Scientist: The target is a TonB family protein from an unclassified Brevundimonas, possibly just one domain of it. Its sequence is: MPGGVSGGHVKPDASWSREPRPDFPERASERGVTTGSVELLCTSQSNGTPTNCSVVFELPSGVGFGEAALRSMRSARFSPATVDAGGSHRFTVSFGED

Our starting antibody Fv, numbered sequentially along each chain, is: VH: EVQLVESGGGLVQPGGSLRLSCAASGFTYDYSYVHWVRQAPGKGLEWVAYIYLPSRVTDYADSVKGRFTISADTSKNTAYLQMNSLRAEDTAVYYCSRLEYDPDSGIFRDYWGQGTLVTVSS VL: DIQMTQSPSSLSASVGDRVTITCRASQAISIQLAWYQQKPGKAPKLLIYAASTLQSGVPSRFSGSGSGTDFTLTISSLQPEDFATYYCQSRYGGFTFGQGTKVEIK

Predicted starting complex, target first:
Amino acid sequence: MPGGVSGGHVKPDASWSREPRPDFPERASERGVTTGSVELLCTSQSNGTPTNCSVVFELPSGVGFGEAALRSMRSARFSPATVDAGGSHRFTVSFGED
Amino acid sequence: EVQLVESGGGLVQPGGSLRLSCAASGFTYDYSYVHWVRQAPGKGLEWVAYIYLPSRVTDYADSVKGRFTISADTSKNTAYLQMNSLRAEDTAVYYCSRLEYDPDSGIFRDYWGQGTLVTVSS
Amino acid sequence: DIQMTQSPSSLSASVGDRVTITCRASQAISIQLAWYQQKPGKAPKLLIYAASTLQSGVPSRFSGSGSGTDFTLTISSLQPEDFATYYCQSRYGGFTFGQGTKVEIK
């Protein structure tokens, strides 16, 4: 069990067979924001497709990072090891402007 | 030890201006919001504004947009709320709050000052 | 601004009771919701963030649930120190608070 405490920590990374490739949000670029971070909580289908994803937080709020992270899950695939572990997976999607 | 201290409150006439300060000690400012929250006497909490310190992204409640400006001077570890065109309904205790994400532990820490009273009255 | 609507506005309960407070957001916010407790004359204290994640040092009798627009704070066995006003807060967009729920003992 990650962390093992109430309000505890989650492991920062999931294991991927197809890594998420988020697009940098236009709203963030327009406001001169160059980096961002989103934490997601997802379950997995048996084929590794992330499902039932929720945005835990976004840093900063209000510039589209959460939506971009969610969209990038559509083509992402968890590794078989992550799928076999089951349950919910909490992980960070990091953004840098190209 | 982490502390937040608000200052700059007082009595002001409608249409006037005040600048509130929120001085912080014992903080890092990475991954942090500073936000101002007000509470009119006997009323609930009302969010006013935030600034995300790394990128300086700001947002404002509709009730204050165009009149209030939040800013931060990271070299002084101080955030400000410039309040212009003040109205009677802006009368409240103004709290400074800092929401800090710690990427090493993965948890948020929540800090509040004691509040500073702003009274807008003829 | 997102509107956050709490129910009820106030309630009276006895020590040991289960207390449930609800919060509805005017639009979907995923699980980006926090719960705060405020005692008279004091600044608010964060209880829960991300709808259900308990802040460090908060007793386990507090729990949160919900996603999207409908959220619940539960106190499983009310204690005398839980007499306070409780607020939900959106962390999506602006950090809007609900109007508060005053919990009175007895």

Where does it sit?

Colleague: Along the target's S54–L59 strand and the P60–V63 loop, reaching R31 in a helix. Every structure and effect here comes from prediction, and none is measured.

Scientist: VH S32, in CDR-H1, has no steady target contact. Does S32A weaken or strengthen predicted binding?

Colleague: Neither; it's steady. Alanine makes no contact either, and although VH Y31 loses touch with target L59, that seems to matter little. Serine stays.

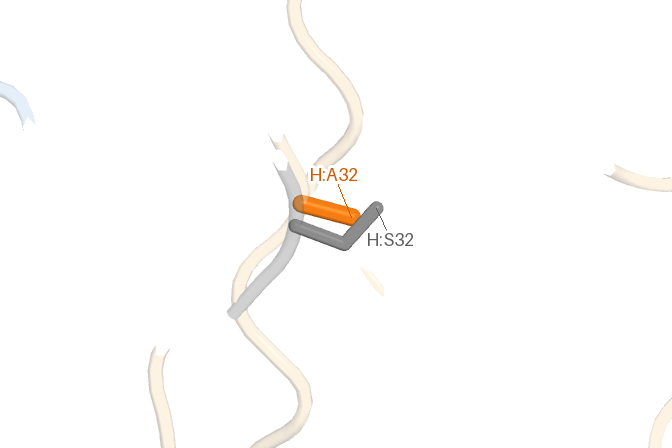
VH S32A, with no target residue near enough to draw; close-ups show old side chains in gray, new ones in orange and target residues in blue. The close-ups each come from a single predicted structure, whose polar contacts are dashed; the text follows the consensus of the predictions, so the two can differ.

Scientist: VH V57 in CDR-H2 rests on target P60 and V63. In CDR-H3, Y101 lies against target F57 and L59, and G106 grazes target H9. In which direction does VH V57F/Y101I/G106Q push predicted binding?

Colleague: Upward, so this becomes the parent sequence. The phenylalanine adds target R31 and V33, isoleucine keeps the tyrosine's partners, and glutamine brushes target V10, E39 and R90. VL R91 also gains a backbone hydrogen bond to target S61. The ring plausibly covers more nonpolar surface, but the three mutations share the credit.

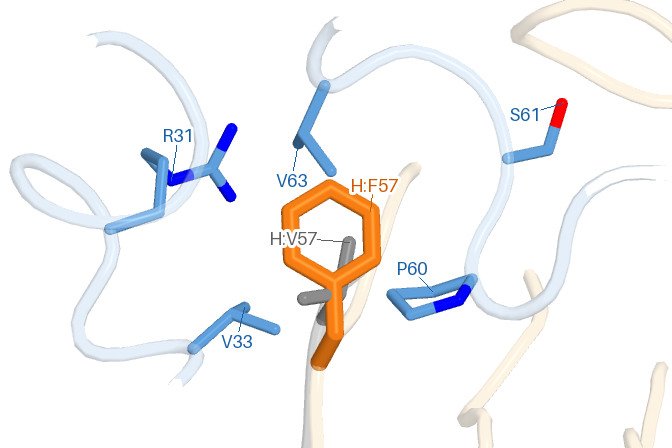
VH V57F with target R31, V33, P60, S61 and V63.

Scientist: VH R56 in CDR-H2 has no stable contact, while VL Y92 in CDR-L3 leans on target E58. Is VH R56L with VL Y92L a good or bad idea?

Colleague: Good idea; predicted affinity rises, and both carry forward. VH L56 makes no steady contact, VL L92 only skims target E58, S61 and G62, and VH Y33 loses its hydrogen bond to target E58's backbone. The contacts don't explain the gain.

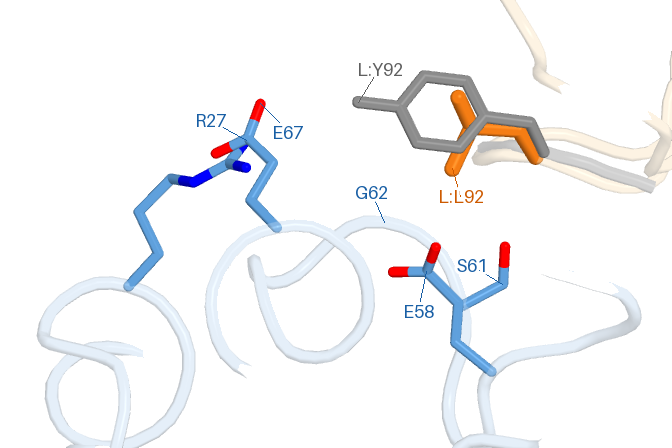
VL Y92L with target R27, E58, S61, G62 and E67.

Scientist: VH F57 covers target R31, V33, P60 and V63. VL Q32, in CDR-L1, contacts target V55 and hydrogen-bonds to E58. Is VH F57V with VL Q32A harmful or helpful to the modelled complex?

Colleague: Very harmful, so we keep the parent sequence. No reliable pose emerges. Losing a ring and a hydrogen-bonding amide together may remove two supports.

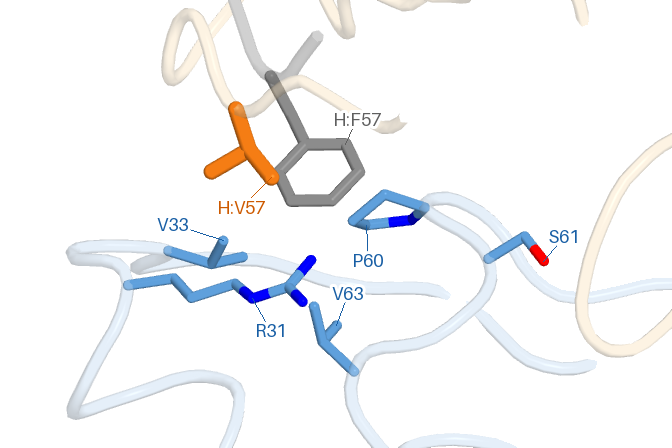
VH F57V with target R31, V33, P60, S61 and V63.

Scientist: VL Y49 is a framework residue without steady target contact. True or false: Y49Q is predicted to outperform the parent sequence.

Colleague: True, and it's adopted. Glutamine makes no steady contact either, but VH Q106 trades packing against target R90 for a backbone hydrogen bond to it and settles against target F57. VL Q32 also packs against target E58. The benefit looks indirect, perhaps from CDR-H3 repositioning.

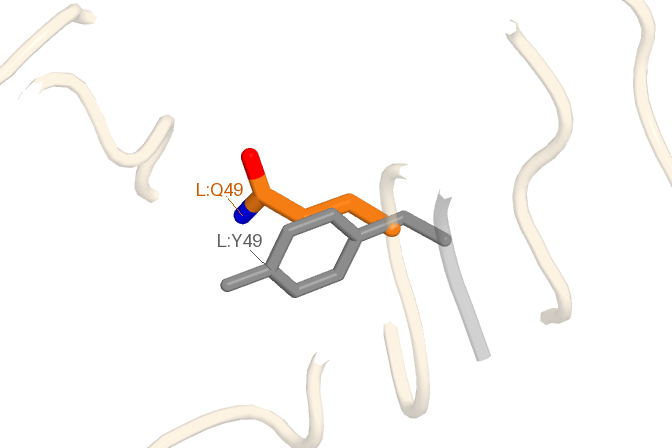
VL Y49Q, with no target residue near enough to draw.

Scientist: VH Y33, in CDR-H1, sits against target L59 and hydrogen-bonds to the S61 backbone. Is Y33D a predicted gain, loss or neutral?

Colleague: A loss, so tyrosine stays. Aspartate holds neither contact, probably being too short and polar. VL F95 now meets target S61, but VH Q106 and VL Q32 lose their packing against target F57 and E58, respectively.

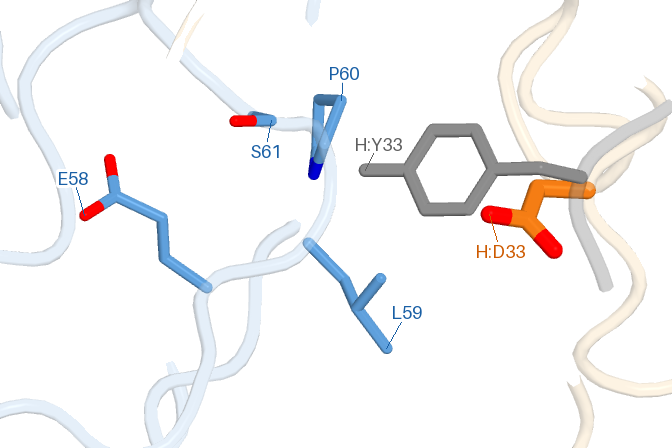
VH Y33D with target E58, L59, P60 and S61.

Scientist: VH I101 touches target F57, and VH Q106 contacts target E39, F57 and R90. VL Q32 lies along target V55, F57 and E58, hydrogen-bonding to the last. Does VH I101Y/Q106G with VL Q32L weaken or strengthen predicted binding?

Colleague: It weakens it greatly, leaving no dependable pose, and is dropped. Glycine has no side chain to pack and leucine cannot hydrogen-bond to target E58, though the three effects can't be separated.

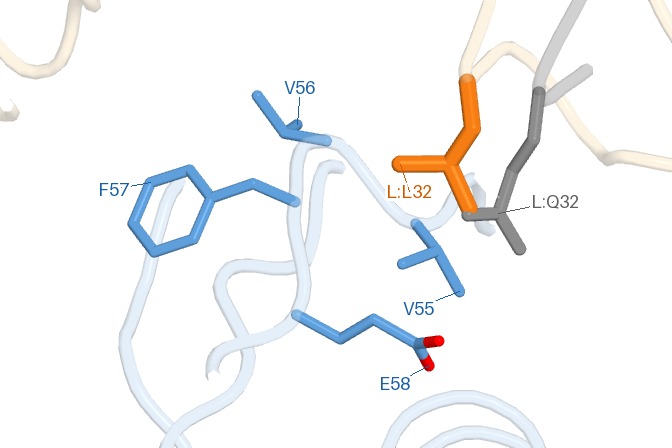
VL Q32L with target V55, V56, F57 and E58.

Scientist: Starting from those same glutamine contacts, which way does VH Q106L with VL Q32Y push predicted binding?

Colleague: Sharply downward, so both glutamines stay. The model can't place this variant with confidence. Leucine may suit the charged target E39 and R90 poorly, and tyrosine may crowd the strand.

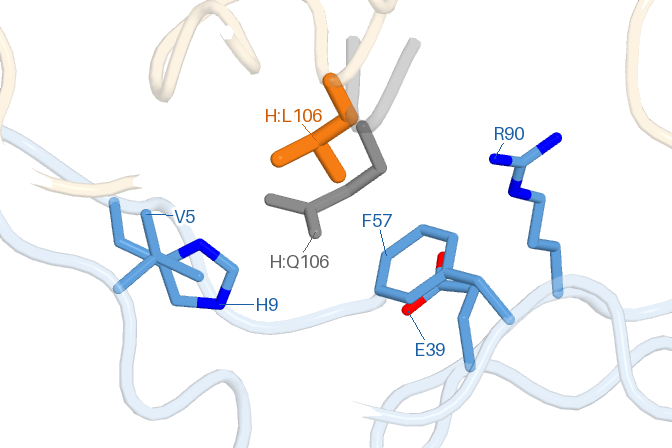
VH Q106L laid onto the parent sequence's pose, with target V5, H9, E39, F57 and R90.

Scientist: Back to VH I101, against target F57. Is I101R a good or bad idea?

Colleague: Neither, really; predicted binding holds steady, and isoleucine stays. Arginine keeps that contact, presumably through its aliphatic stem, although VH Q106 loses its own with target F57.

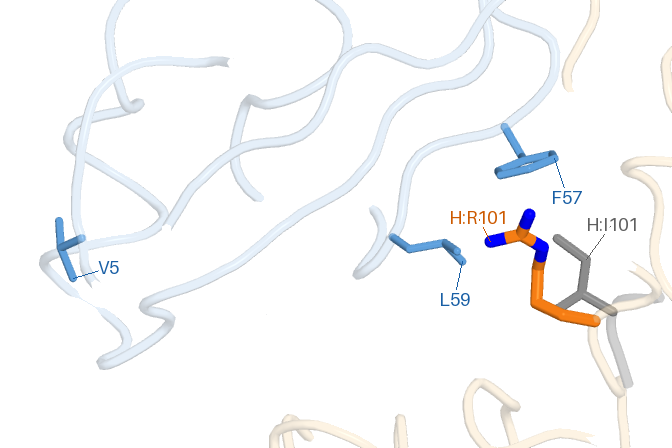
VH I101R with target V5, F57 and L59.

Scientist: VH Y50 in CDR-H2 grazes target S61, and VH F57 spans target R31, V33, P60 and V63. VL S30 in CDR-L1 packs against target V55 and hydrogen-bonds to its backbone. Is VH Y50N/F57I with VL S30G harmful or helpful?

Colleague: Harmful in the prediction, and not kept. Asparagine has no steady contact, isoleucine retains only target R31 and V33, and glycine hardly reaches V55. VL I31 gains a backbone hydrogen bond with target V55, apparently too little compensation.

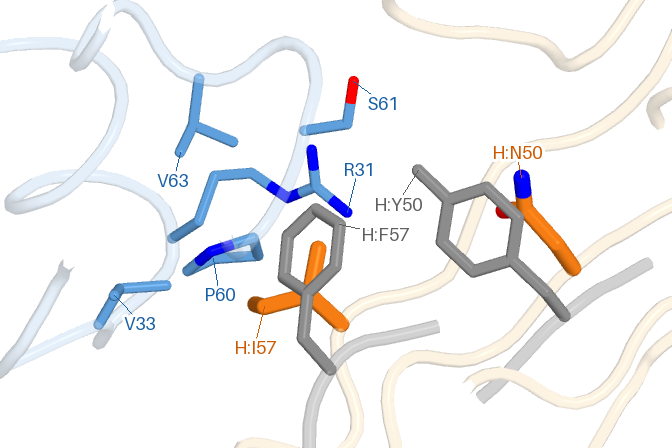
VH F57I and Y50N with target R31, V33, P60, S61 and V63.

Scientist: VL I31, in CDR-L1, rests on target S54 and V56. True or false: I31L should outperform the parent sequence.

Colleague: False, the two are predicted roughly to tie, so isoleucine remains. Leucine keeps both contacts and adds a backbone-to-backbone hydrogen bond with target V55. Either aliphatic shape seems to fit.

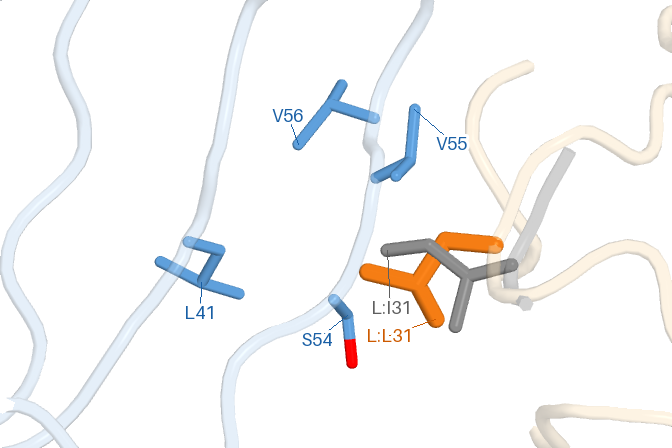
VL I31L with target L41, S54, V55 and V56.

Scientist: Return to VH Y33, with its hold on target L59 and S61. Would you label Y33G a gain, loss or neutral?

Colleague: A predicted loss, and we set it aside. Both contacts vanish, and VL F95 again meets target S61. With no charge introduced, this suggests the tyrosine side chain itself matters.

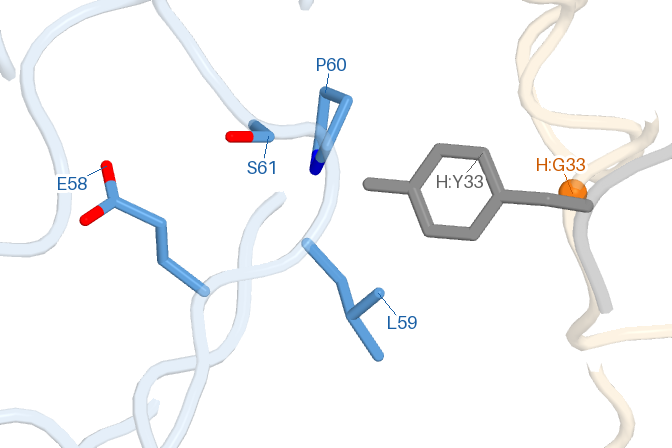
VH Y33G with target E58, L59, P60 and S61.

Scientist: And does VH Y33E, replacing that same tyrosine, weaken or strengthen predicted binding?

Colleague: It weakens it severely, so tyrosine stays. Glutamate just brushes target L59 and misses the hydrogen bond, while VL F95 meets target S61. It may carry negative charge nearer target E58 than aspartate does, adding repulsion to lost packing.

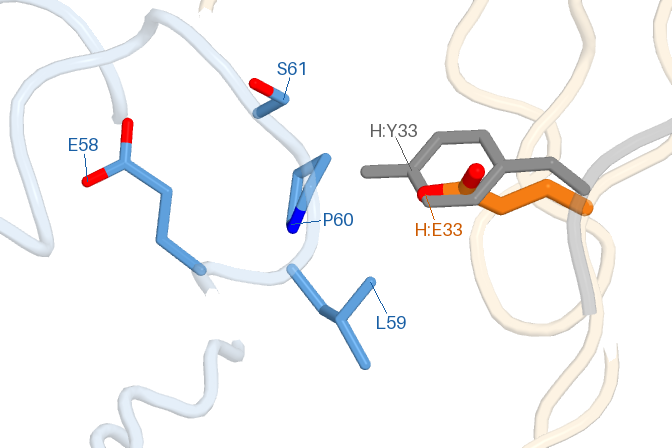
VH Y33E with target E58, L59, P60 and S61.

Scientist: VH Y50 skims target S61, and VL Q32 contacts target V55, F57 and E58. Where does VH Y50W with VL Q32S push predicted binding?

Colleague: Far downward, and neither is kept. Tryptophan presses on target S61, and serine hydrogen-bonds to the target's V55 and V56 backbone instead of E58. The pose shifts, and despite some new contacts, the backbone hydrogen bonds from VH T58 to target R31 and VL R91 to target S61 break. Either mutation could drive that shift.

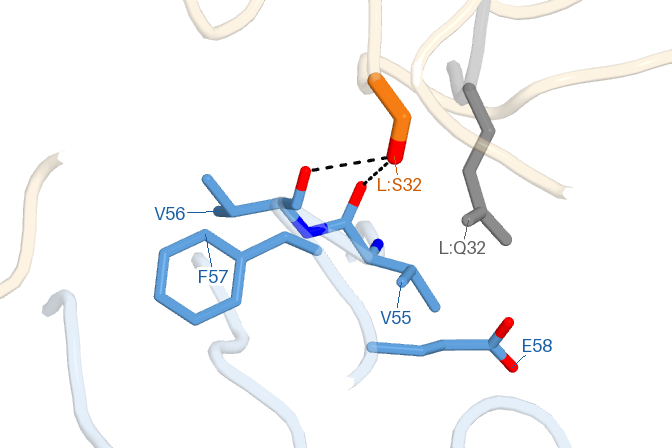
VL Q32S with target V55, V56, F57 and E58.

Scientist: VH Y31 has no steady contact now. In CDR-L3, G93's backbone hydrogen-bonds to target S61, which F95 grazes. Is VH Y31S with VL G93Q/F95T a good or bad idea?

Colleague: Bad idea; predicted binding drops, so the parent sequence stands. Glutamine touches target G62, while serine and threonine make no steady contact. VH Y50 gains a hydrogen bond to target S61, but both from CDR-L3 disappear. That loop's shape may depend on glycine.

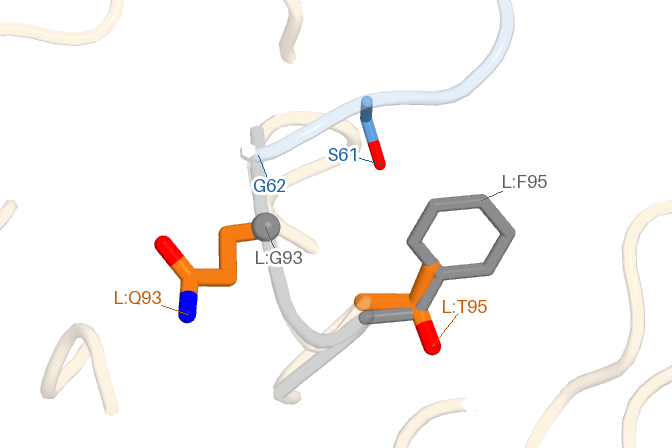
VL G93Q and F95T with target S61 and G62.

Scientist: VH I101 contacts target F57, and VL L92 lightly touches target E58, S61 and G62. Is VH I101Y with VL L92S harmful or helpful?

Colleague: Very harmful to the modelled complex, so it's discarded. Tyrosine reaches target F57 and L59, and serine only grazes S61. VH Q106 and VL Q32 lose their packing against target F57 and E58, respectively, so disturbed neighbours may be the cost.

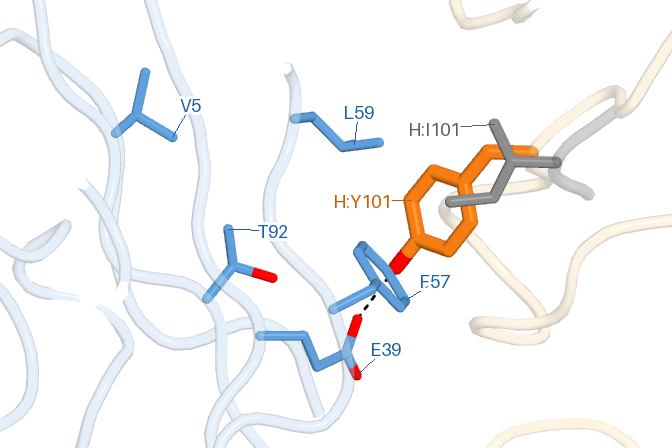
VH I101Y with target V5, E39, F57, L59 and T92.

Scientist: VH Y33 holds target L59 and S61, VH F57 covers the patch around target V33 and P60, and VL F95 brushes target S61. True or false: VH Y33H/F57D with VL F95I should outperform the parent sequence.

Colleague: False, it's predicted to fall far short, with no credible pose, and isn't kept. Aspartate likely suits that largely nonpolar patch badly, and histidine may lack tyrosine's reach, though no mutation is isolated.

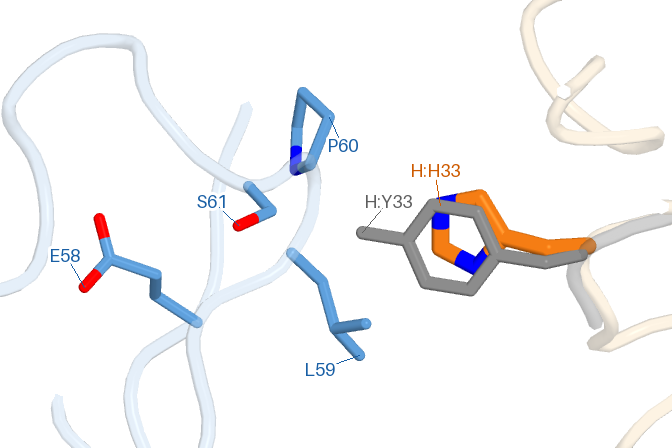
VH Y33H laid onto the parent sequence's pose, with target E58, L59, P60 and S61.

Scientist: Which design comes out best overall?

Colleague: The one with VH R56L/V57F/Y101I/G106Q and VL Y49Q/Y92L. It is predicted to bind far better than the start, with a confidently modelled interface. Its sequence is: VH: EVQLVESGGGLVQPGGSLRLSCAASGFTYDYSYVHWVRQAPGKGLEWVAYIYLPSLFTDYADSVKGRFTISADTSKNTAYLQMNSLRAEDTAVYYCSRLEIDPDSQIFRDYWGQGTLVTVSS VL: DIQMTQSPSSLSASVGDRVTITCRASQAISIQLAWYQQKPGKAPKLLIQAASTLQSGVPSRFSGSGSGTDFTLTISSLQPEDFATYYCQSRLGGFTFGQGTKVEIK

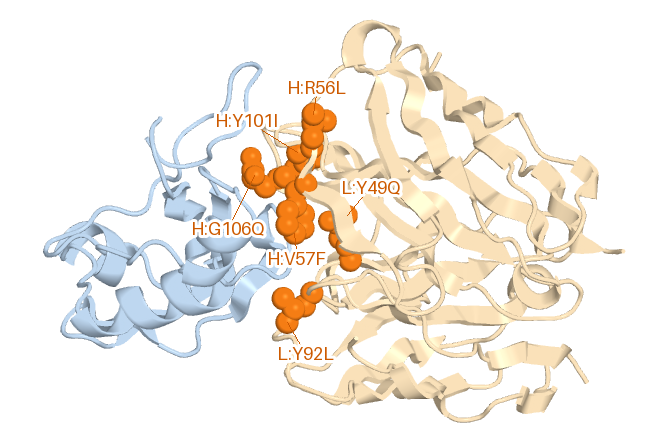
The final complex, with the target pale blue, the binder pale orange and side chains that differ from the start as orange spheres.

Scientist: So what does this target want from a binder?

Colleague: The predictions favor aromatic cover around its loop: VH Y33 and Y52 on target L59, and VH F57 across target R31, V33, P60 and V63. Target F57 takes packing from VH I101, Q106 and F108, with arginine tolerated at VH 101. Along the strand, they favor VL S30, isoleucine or leucine at VL 31, and VL Q32 hydrogen-bonding to target E58. Binder backbone hydrogen bonds complete the interface: VH T58 to target R31, VH Q106 to target R90, and VL R91 and G93 to target S61. Away from direct contact, they prefer glutamine to tyrosine at VL 49.

They most clearly disfavor acidic residues or glycine at VH 33. Replacing VH F57, VH Q106, VL Q32 or VL G93 also looks risky, though those positions only ever change alongside others.